The target, a DUF6455 domain-containing protein from Stappiaceae (possibly one domain of it): MSWMDRLNERAELMGRMMSAIGAVNKPNAGFSGANDLRVAATRCLSCGHTKQCREWLDAHPEGAAHAPAICPNANLFKEWTRYG

The starting antibody Fv: VH: QVQLVQSGAEVKKPGASVKVSCKGSGYTFEEYKIHWVRQAPGQRLEWIGEIDPGEGETKYNQKFKGRVTLTVDISASTAYMELSSLRSEDTAVYYCARYDYDGDSLNPIWGQGTLVTVSS VL: DVVMTQSPLSLPVTPGEPASISCRSSQSLVTNLGADLLNWYLQKPGQSPQLLIYGASLRASGVPDRFSGSGSGTDFTLKISRVEAEDVGVYYCMQGGYDTWTFGQGTKVEIK

Co-folded model of the target and the binder:
Amino acid sequence: MSWMDRLNERAELMGRMMSAIGAVNKPNAGFSGANDLRVAATRCLSCGHTKQCREWLDAHPEGAAHAPAICPNANLFKEWTRYG
Amino acid sequence: QVQLVQSGAEVKKPGASVKVSCKGSGYTFEEYKIHWVRQAPGQRLEWIGEIDPGEGETKYNQKFKGRVTLTVDISASTAYMELSSLRSEDTAVYYCARYDYDGDSLNPIWGQGTLVTVSS
Amino acid sequence: DVVMTQSPLSLPVTPGEPASISCRSSQSLVTNLGADLLNWYLQKPGQSPQLLIYGASLRASGVPDRFSGSGSGTDFTLKISRVEAEDVGVYYCMQGGYDTWTFGQGTKVEIK
Repeated sequence: MSWMDRLNERAELMGRMMSAIGAVNKPNAGFSGANDLRVAATRCLSCGHTKQCREWLDAHPEGAAHAPAICPNANLFKEWTRYG
Repeated sequence: QVQLVQSGAEVKKPGASVKVSCKGSGYTFEEYKIHWVRQAPGQRLEWIGEIDPGEGETKYNQKFKGRVTLTVDISASTAYMELSSLRSEDTAVYYCARYDYDGDSLNPIWGQGTLVTVSS
Repeated sequence: DVVMTQSPLSLPVTPGEPASISCRSSQSLVTNLGADLLNWYLQKPGQSPQLLIYGASLRASGVPDRFSGSGSGTDFTLKISRVEAEDVGVYYCMQGGYDTWTFGQGTKVEIK
């Protein structure tokens, strides 16, 4: 079932990316934060860079300060990091 | 600059096959899926299927399964859609499309379209 | 099989006035991540389709802010706050979930 596998892969990659760059401290909980998660999910579900995303994550087991430039959520996730 | 350039118009008889090409440039071809969509005159857009060039995985609209074959030639950065057993109702403009982001906003790239006319 | 149904199918408009197009899906388009896989396209005469809205409410690159999308689940709306002459064409909703794309019938917007 590739449809379900695709959804699960995208959820995993999004979670791994957020964790790797410390994008777990949202500036606004509640309505604004829920909308931002929906936006992030929408971008990941439409993303054509899943192999590059996985390769980047595998290469950064200790994390990184920023998401890679190919990530459509890089700017959004920057607002969720402790430093940015 | 990202572009998808399709092969030229085709005129076919019922029962024949057609193979439409879609050449990508300005990006790493194998990293993006190619979708195929058609539009018969006065009709809605109709999705035919998609191909992942890196893995060769295909998905087809059930309506076309058995008559359509999607392939790629990575070395030529070209996707192909072959439709067999053509009927007059297959007369349509056939498009290839690729999705990508321009920064954080989605910016799909479409080919120019290929008119396939099926007539006796 | 997901069926997409648009209303109205024909929408004559006066420039400067608002316009609204409805799209209904036979199955919920919300994913387990909370995103709705619903897009809106404009096809101007003689052109390839042009993406306006994705994820029900996100504007595609270069799309003016007079275009907005709303809705979730099965009921979605595209709004144009002030119609301009270049907005004429056929508008399609499309679902991109369930590993398929399914388009609505189209809504022809034309200047009356």

The site was a largely helical surface. VL covered target W3, R6 and L7 and the stretch from R38 to L45, while VH reached target R43, S46, H49, K51 and P72. Numbering runs sequentially along each chain, without an antibody scheme.

All structures and outcomes here were computed, and none was confirmed by experiment. Each variant was compared with the reference, meaning the best design up to that point.

## Variant 1: CDR-H1 and H3

With VH E31→S and D100→S installed, the Fv was predicted to be an inferior binder. VH D100 had hydrogen-bonded to target H49, while VH E31 only grazed that region. The variant could not be placed reliably, so loss of that bond is only a possible cause.

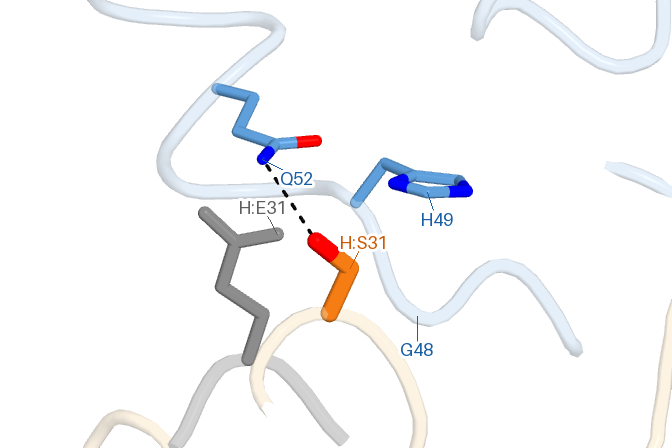
VH E31→S near target G48, H49 and Q52, with the old side chain gray, the new one orange and the target blue. In every panel, a dashed line is a polar contact in that particular model; the text counts only contacts that most of the models share.

## Variant 2: CDR-H2 and H3

When VH E50→Q and G103→Y were applied, predicted binding weakened. VH E50 had made no lasting contact, and VH G103 merely brushed target P72. No dependable structure emerged, though replacing glycine with tyrosine may have strained the loop.

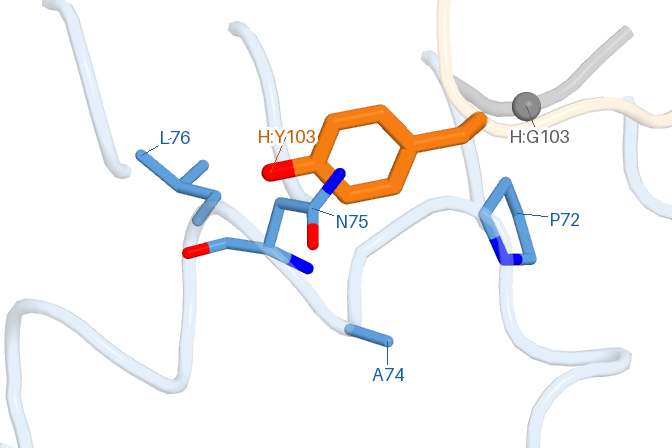
VH G103→Y overlaid on the reference pose, beside target P72, A74, N75 and L76.

## Variant 3: Two VH charges

Versus the reference, VH K33→Y with D104→E was probably the weaker binder, by prediction. VH K33 had sat near the like charge of target R6, and VH D104 had salt-bridged target R43. With the new pose uncertain, neither mutation could be singled out.

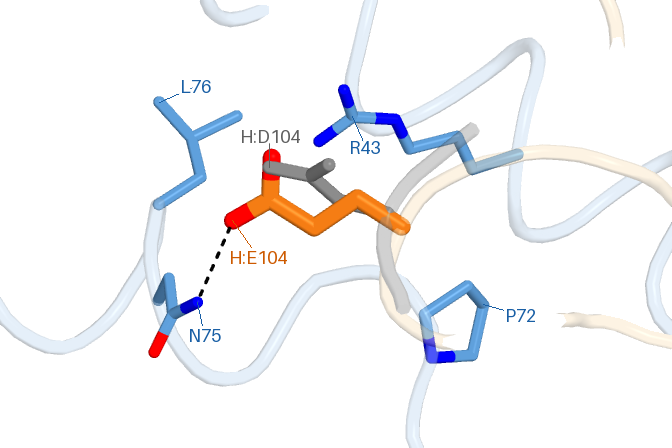
VH D104→E with target R43, P72, N75 and L76.

## Variant 4: Two VL aspartates

With VL D36→Y and D99→Q in place, the modelled binder was poorer and its position unresolved. VL D36 had no regular partner, but VL D99 had packed against target W3, hydrogen-bonded to its backbone and salt-bridged target R6. Neutral glutamine cannot form that bridge.

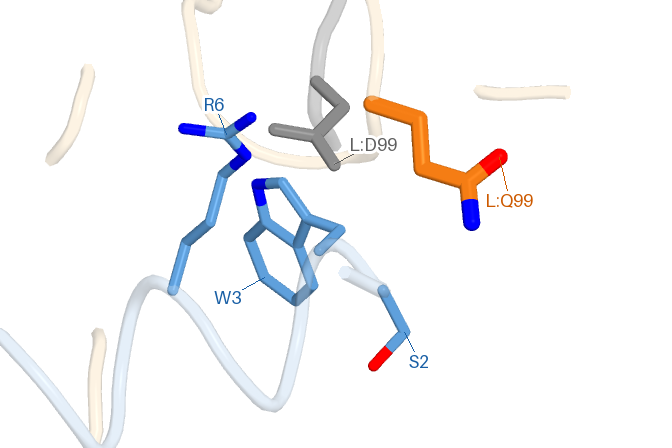
VL D99→Q with target S2, W3 and R6.

## Variant 5: Within CDR-L1

When VL G34→A and D36→G were introduced, binding was expected to weaken. Their only contact had been a glancing one between VL G34 and target R38, and no reliable pose followed, so contacts did not explain the result.

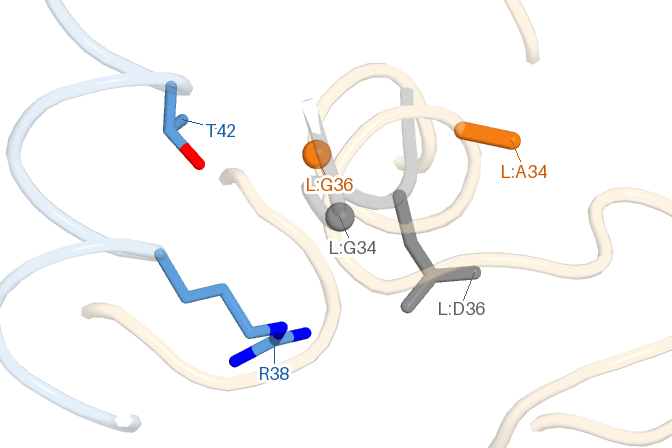
VL G34→A and D36→G overlaid on the reference pose, near target R38 and T42.

## Variant 6: CDR-H3 and L1

Against the reference, VH Y101→S with VL L33→H was computed to bind less well, with no settled pose. VH Y101 had rested on target R43, S46 and P72, and VL L33 on target A11 and A41. Small serine and polar histidine may both have packed poorly.

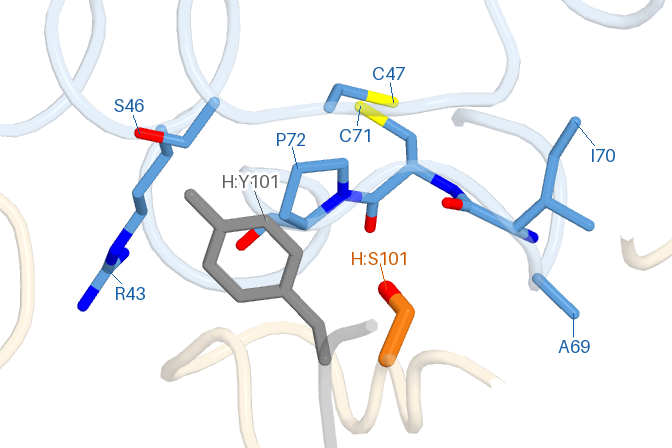
VH Y101→S among target residues including R43, S46, C47 and P72.

## Variant 7: CDR-H3 and L2

With VH Y101→V and VL A56→Y installed, the prediction was an inferior binder of uncertain placement. VL A56 had made no consistent contact. Valine is hydrophobic, but perhaps lacked the reach of the VH Y101 ring.

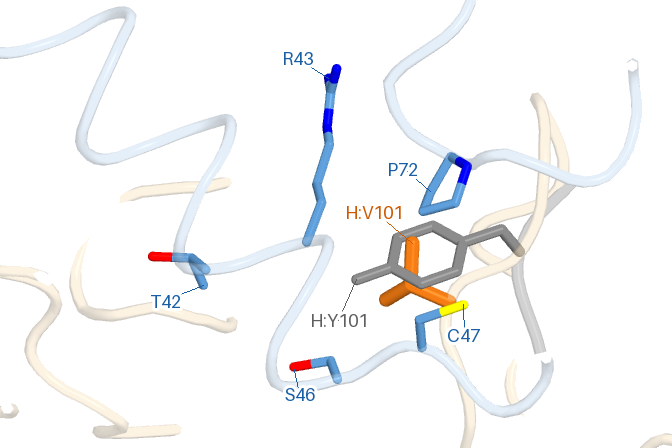
VH Y101→V with target T42, R43, S46, C47 and P72.

## Variant 8: An aspartate on each chain

When VH D104→E and VL D36→N were applied, the modelled interaction weakened. The first kept the charge facing target R43, and the second changed a residue without steady contacts. No trustworthy pose was available to explain the loss.

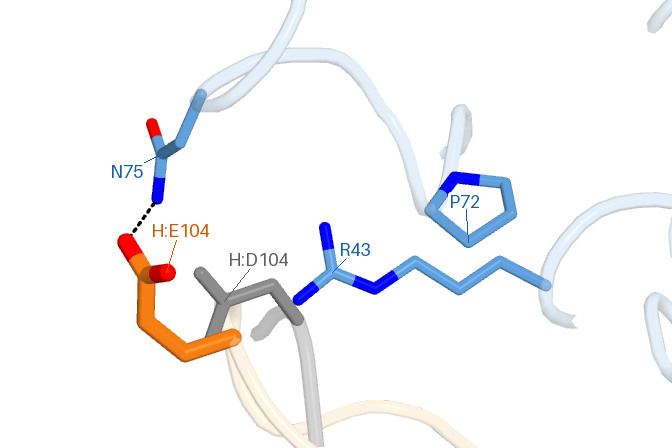
VH D104→E beside target R43, P72 and N75.

## Variant 9: Two tyrosines

Versus the reference, VH Y101→W with VL Y98→H was predicted to be the weaker binder. VL Y98 had leaned on target W3. Tryptophan may have been too bulky for the spot VH Y101 occupied, though the new geometry remained unclear.

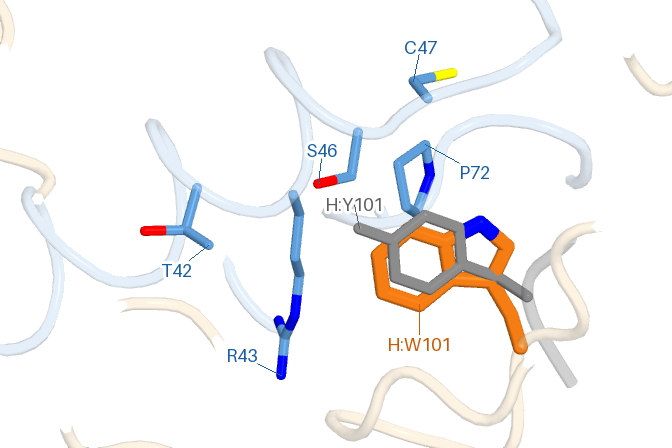
VH Y101→W with target T42, R43, S46, C47 and P72.

## Variant 10: VL framework and CDR-L3

Carrying VL Y54→F and D99→G, the Fv was expected to be a poorer binder and found no convincing pose. Phenylalanine kept the ring that had met target T42, making the missing carboxylate near target W3 and R6 the likelier cause.

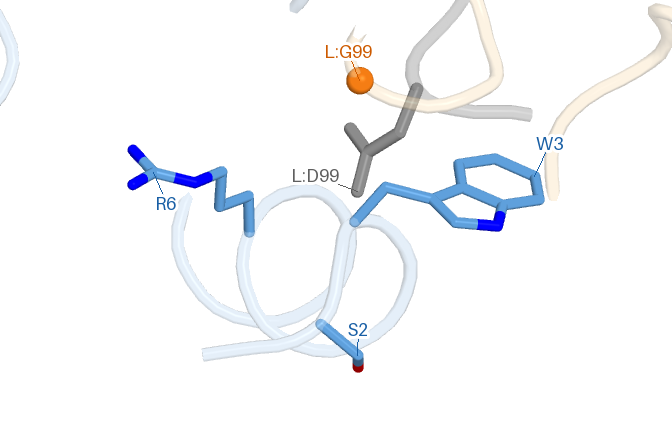
VL D99→G with target S2, W3 and R6.

## Variant 11: CDR-L1 and L3

When VL A35→L and D99→S were made, predicted binding fell and the pose became doubtful. VL A35 had nestled against target A41 and T42, where leucine may not fit, and serine removed the charge facing target R6.

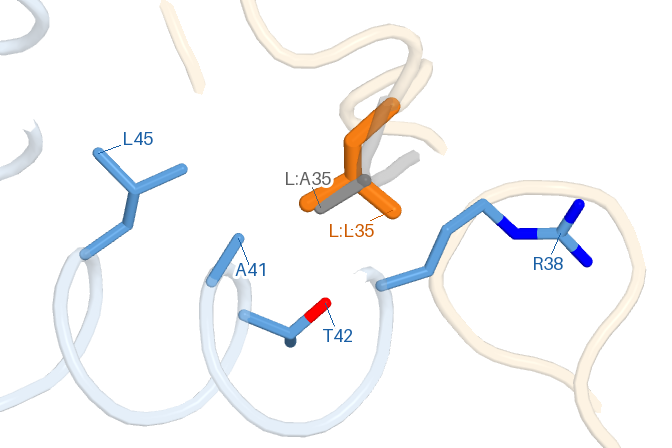
VL A35→L with target R38, A41, T42 and L45.

## Variant 12: Within CDR-L3

Compared with the reference, VL G97→S with D99→N was modelled as the weaker binder, without a clear placement. VL G97 had scarcely met target W3. Asparagine resembles aspartate in shape, hinting that charge mattered at VL 99.

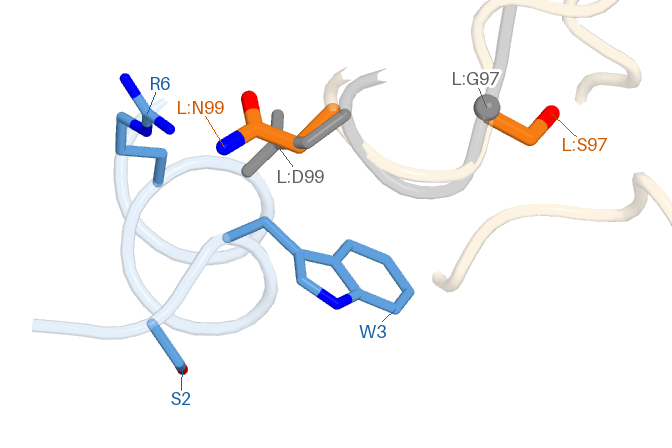
VL G97→S and D99→N with target S2, W3 and R6.

## Variant 13: CDR-L2 and L3

With VL G55→P and D99→T installed, the computed result was an inferior binder with an unreliable pose. VL G55 had skimmed target R38 and T42. Proline may have distorted that turn, while threonine gave up the carboxylate. The starting design remained the reference.

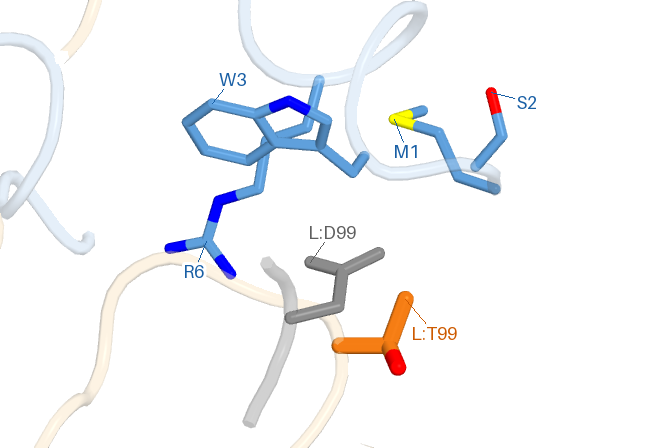
VL D99→T with target M1, S2, W3 and R6.

## Variant 14: Two acidic VH residues

When VH E31→Y and D104→E were applied, predicted binding strengthened. VH Y31 packed against target Q52, which the glutamate had hardly reached. VH E104 kept the salt bridge and backbone hydrogen bond to target R43, and added a hydrogen bond to target N75. Nearby, VH D100 gained a bond to the backbone of target G48, while VH Y101 lost one to that of target R43.

VH D104→E had already appeared in two losing pairs, which suggests the tyrosine helped, although neither mutation was tested alone. Both entered the reference.

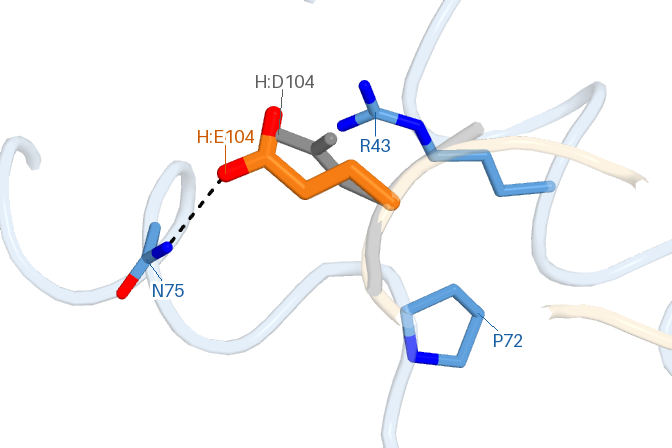
VH D104→E with target R43, P72 and N75.

## Variant 15: Two aromatic replacements

Versus this new reference, VH D100→Y with VL A35→W was predicted to bind far more weakly. VH D100 had hydrogen-bonded to target G48 and H49, and VL A35 had lain against target A41 and T42. No credible pose resulted, but large rings plausibly crowded these close contacts.

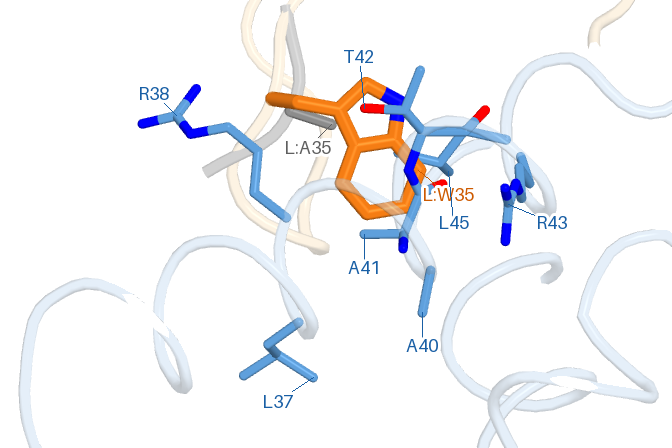
VL A35→W overlaid on the reference pose, near target residues including R38, A41, T42 and L45.

## Variant 16: CDR-H3 and L3

With VH Y101→F and VL G96→N installed, the Fv was predicted to be a far superior binder. VH F101 lost the hydrogen bond to target S46 but still covered target R43, S46, C47 and P72, so the hydroxyl seemed dispensable. VL N96 hydrogen-bonded through its backbone to target R6, where glycine had made no stable contact.

Elsewhere, VH Y31 gained a hydrogen bond to target E55, and VL T31 and L37 closed onto target W3. VH E104 lost its bridge and backbone bond to target R43, and VL L33 left target A11. Both mutations were carried forward, their contributions unseparated.

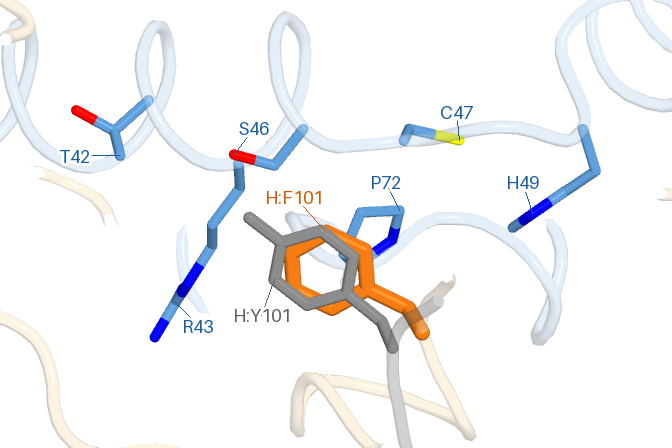
VH Y101→F with target T42, R43, S46, C47, H49 and P72.

## Variant 17: Neighbors in CDR-L3

When VL G97→L and Y98→H were applied, binding was expected to strengthen. Where glycine had barely made contact, VL L97 packed against target W3 and bonded through its backbone to target R6. VL H98 met target W3 as the tyrosine had. VL D99 regained its bond to that residue's backbone, while VL T31 and L37 lost their packing on it.

Leucine suits a tryptophan's nonpolar face, a plausible but unisolated source of the gain. Both mutations joined the reference.

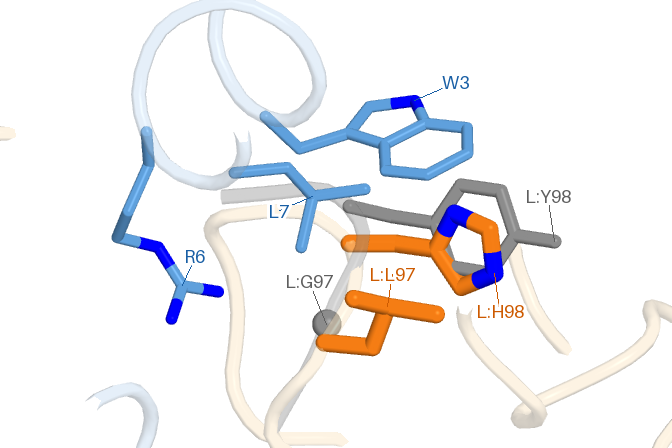
VL G97→L and Y98→H with target W3, R6 and L7.

## Variant 18: CDR-H1 and L1

Versus the reference, VH Y31→N with VL L37→D was computed to be the weaker binder. VH N31 still met target Q52, adding a backbone hydrogen bond, but no longer reached target E55. VL D37 stayed against target L45 and salt-bridged target R6, and VH D52 bridged to target K51, while VL T31 lost target L45. The new charge pairs perhaps could not repay the lost packing and the cost of placing a carboxylate beside leucine.

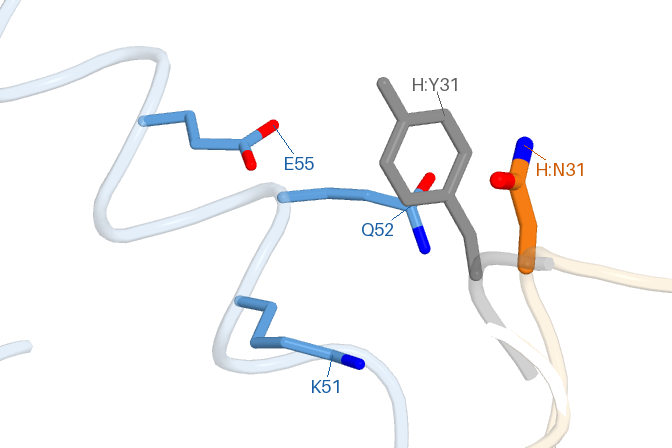
VH Y31→N with target K51, Q52 and E55.

## The resulting design

Variant 17 was the overall best, with a confidently modelled interface and far better predicted binding than the start. It carried VH E31→Y, Y101→F and D104→E, plus VL G96→N, G97→L and Y98→H.

Its sequence: VH: QVQLVQSGAEVKKPGASVKVSCKGSGYTFEYYKIHWVRQAPGQRLEWIGEIDPGEGETKYNQKFKGRVTLTVDISASTAYMELSSLRSEDTAVYYCARYDFDGESLNPIWGQGTLVTVSS VL: DVVMTQSPLSLPVTPGEPASISCRSSQSLVTNLGADLLNWYLQKPGQSPQLLIYGASLRASGVPDRFSGSGSGTDFTLKISRVEAEDVGVYYCMQNLHDTWTFGQGTKVEIK

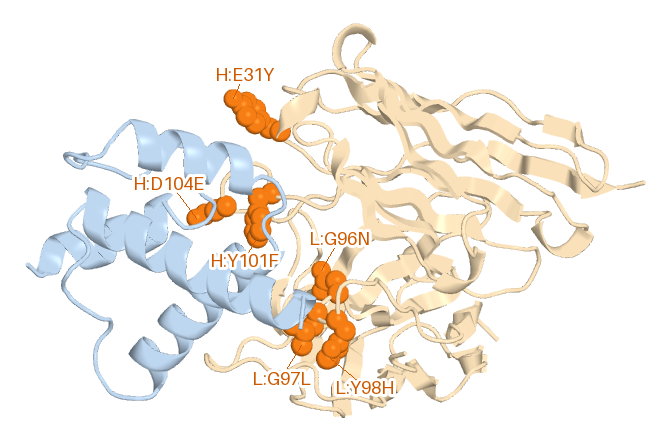
The final complex, with the target pale blue, the binder pale orange and side chains that differ from the start as orange spheres.

## What this target wants

Because mutations came in pairs, preferences at single positions are inferences. On VH, the predictions favored tyrosine at 31 against target Q52 and E55, aspartate at 100 to bond with target G48 and H49, and phenylalanine at 101 over target R43, S46, C47 and P72. The case for VH E104 was less clear, since it held no steady contact in the final model.

On VL, they favored surrounding target W3 with leucine at 97, histidine at 98 and aspartate at 99, while the backbones of VL N96 and L97 engaged target R6. A small VL A35 and nonpolar VL L33, L37 and L58 suited the helical surface from target V39 to L45.

The predictions disfavored every pair that replaced VH D100 or VL D99, enlarged VL A35, put serine, valine or tryptophan at VH 101, or made VL L33 or L37 polar. The same held for replacing VL D36, despite its lack of contacts. Overall, they favored well-fitted packing and backbone hydrogen bonds over extra salt bridges.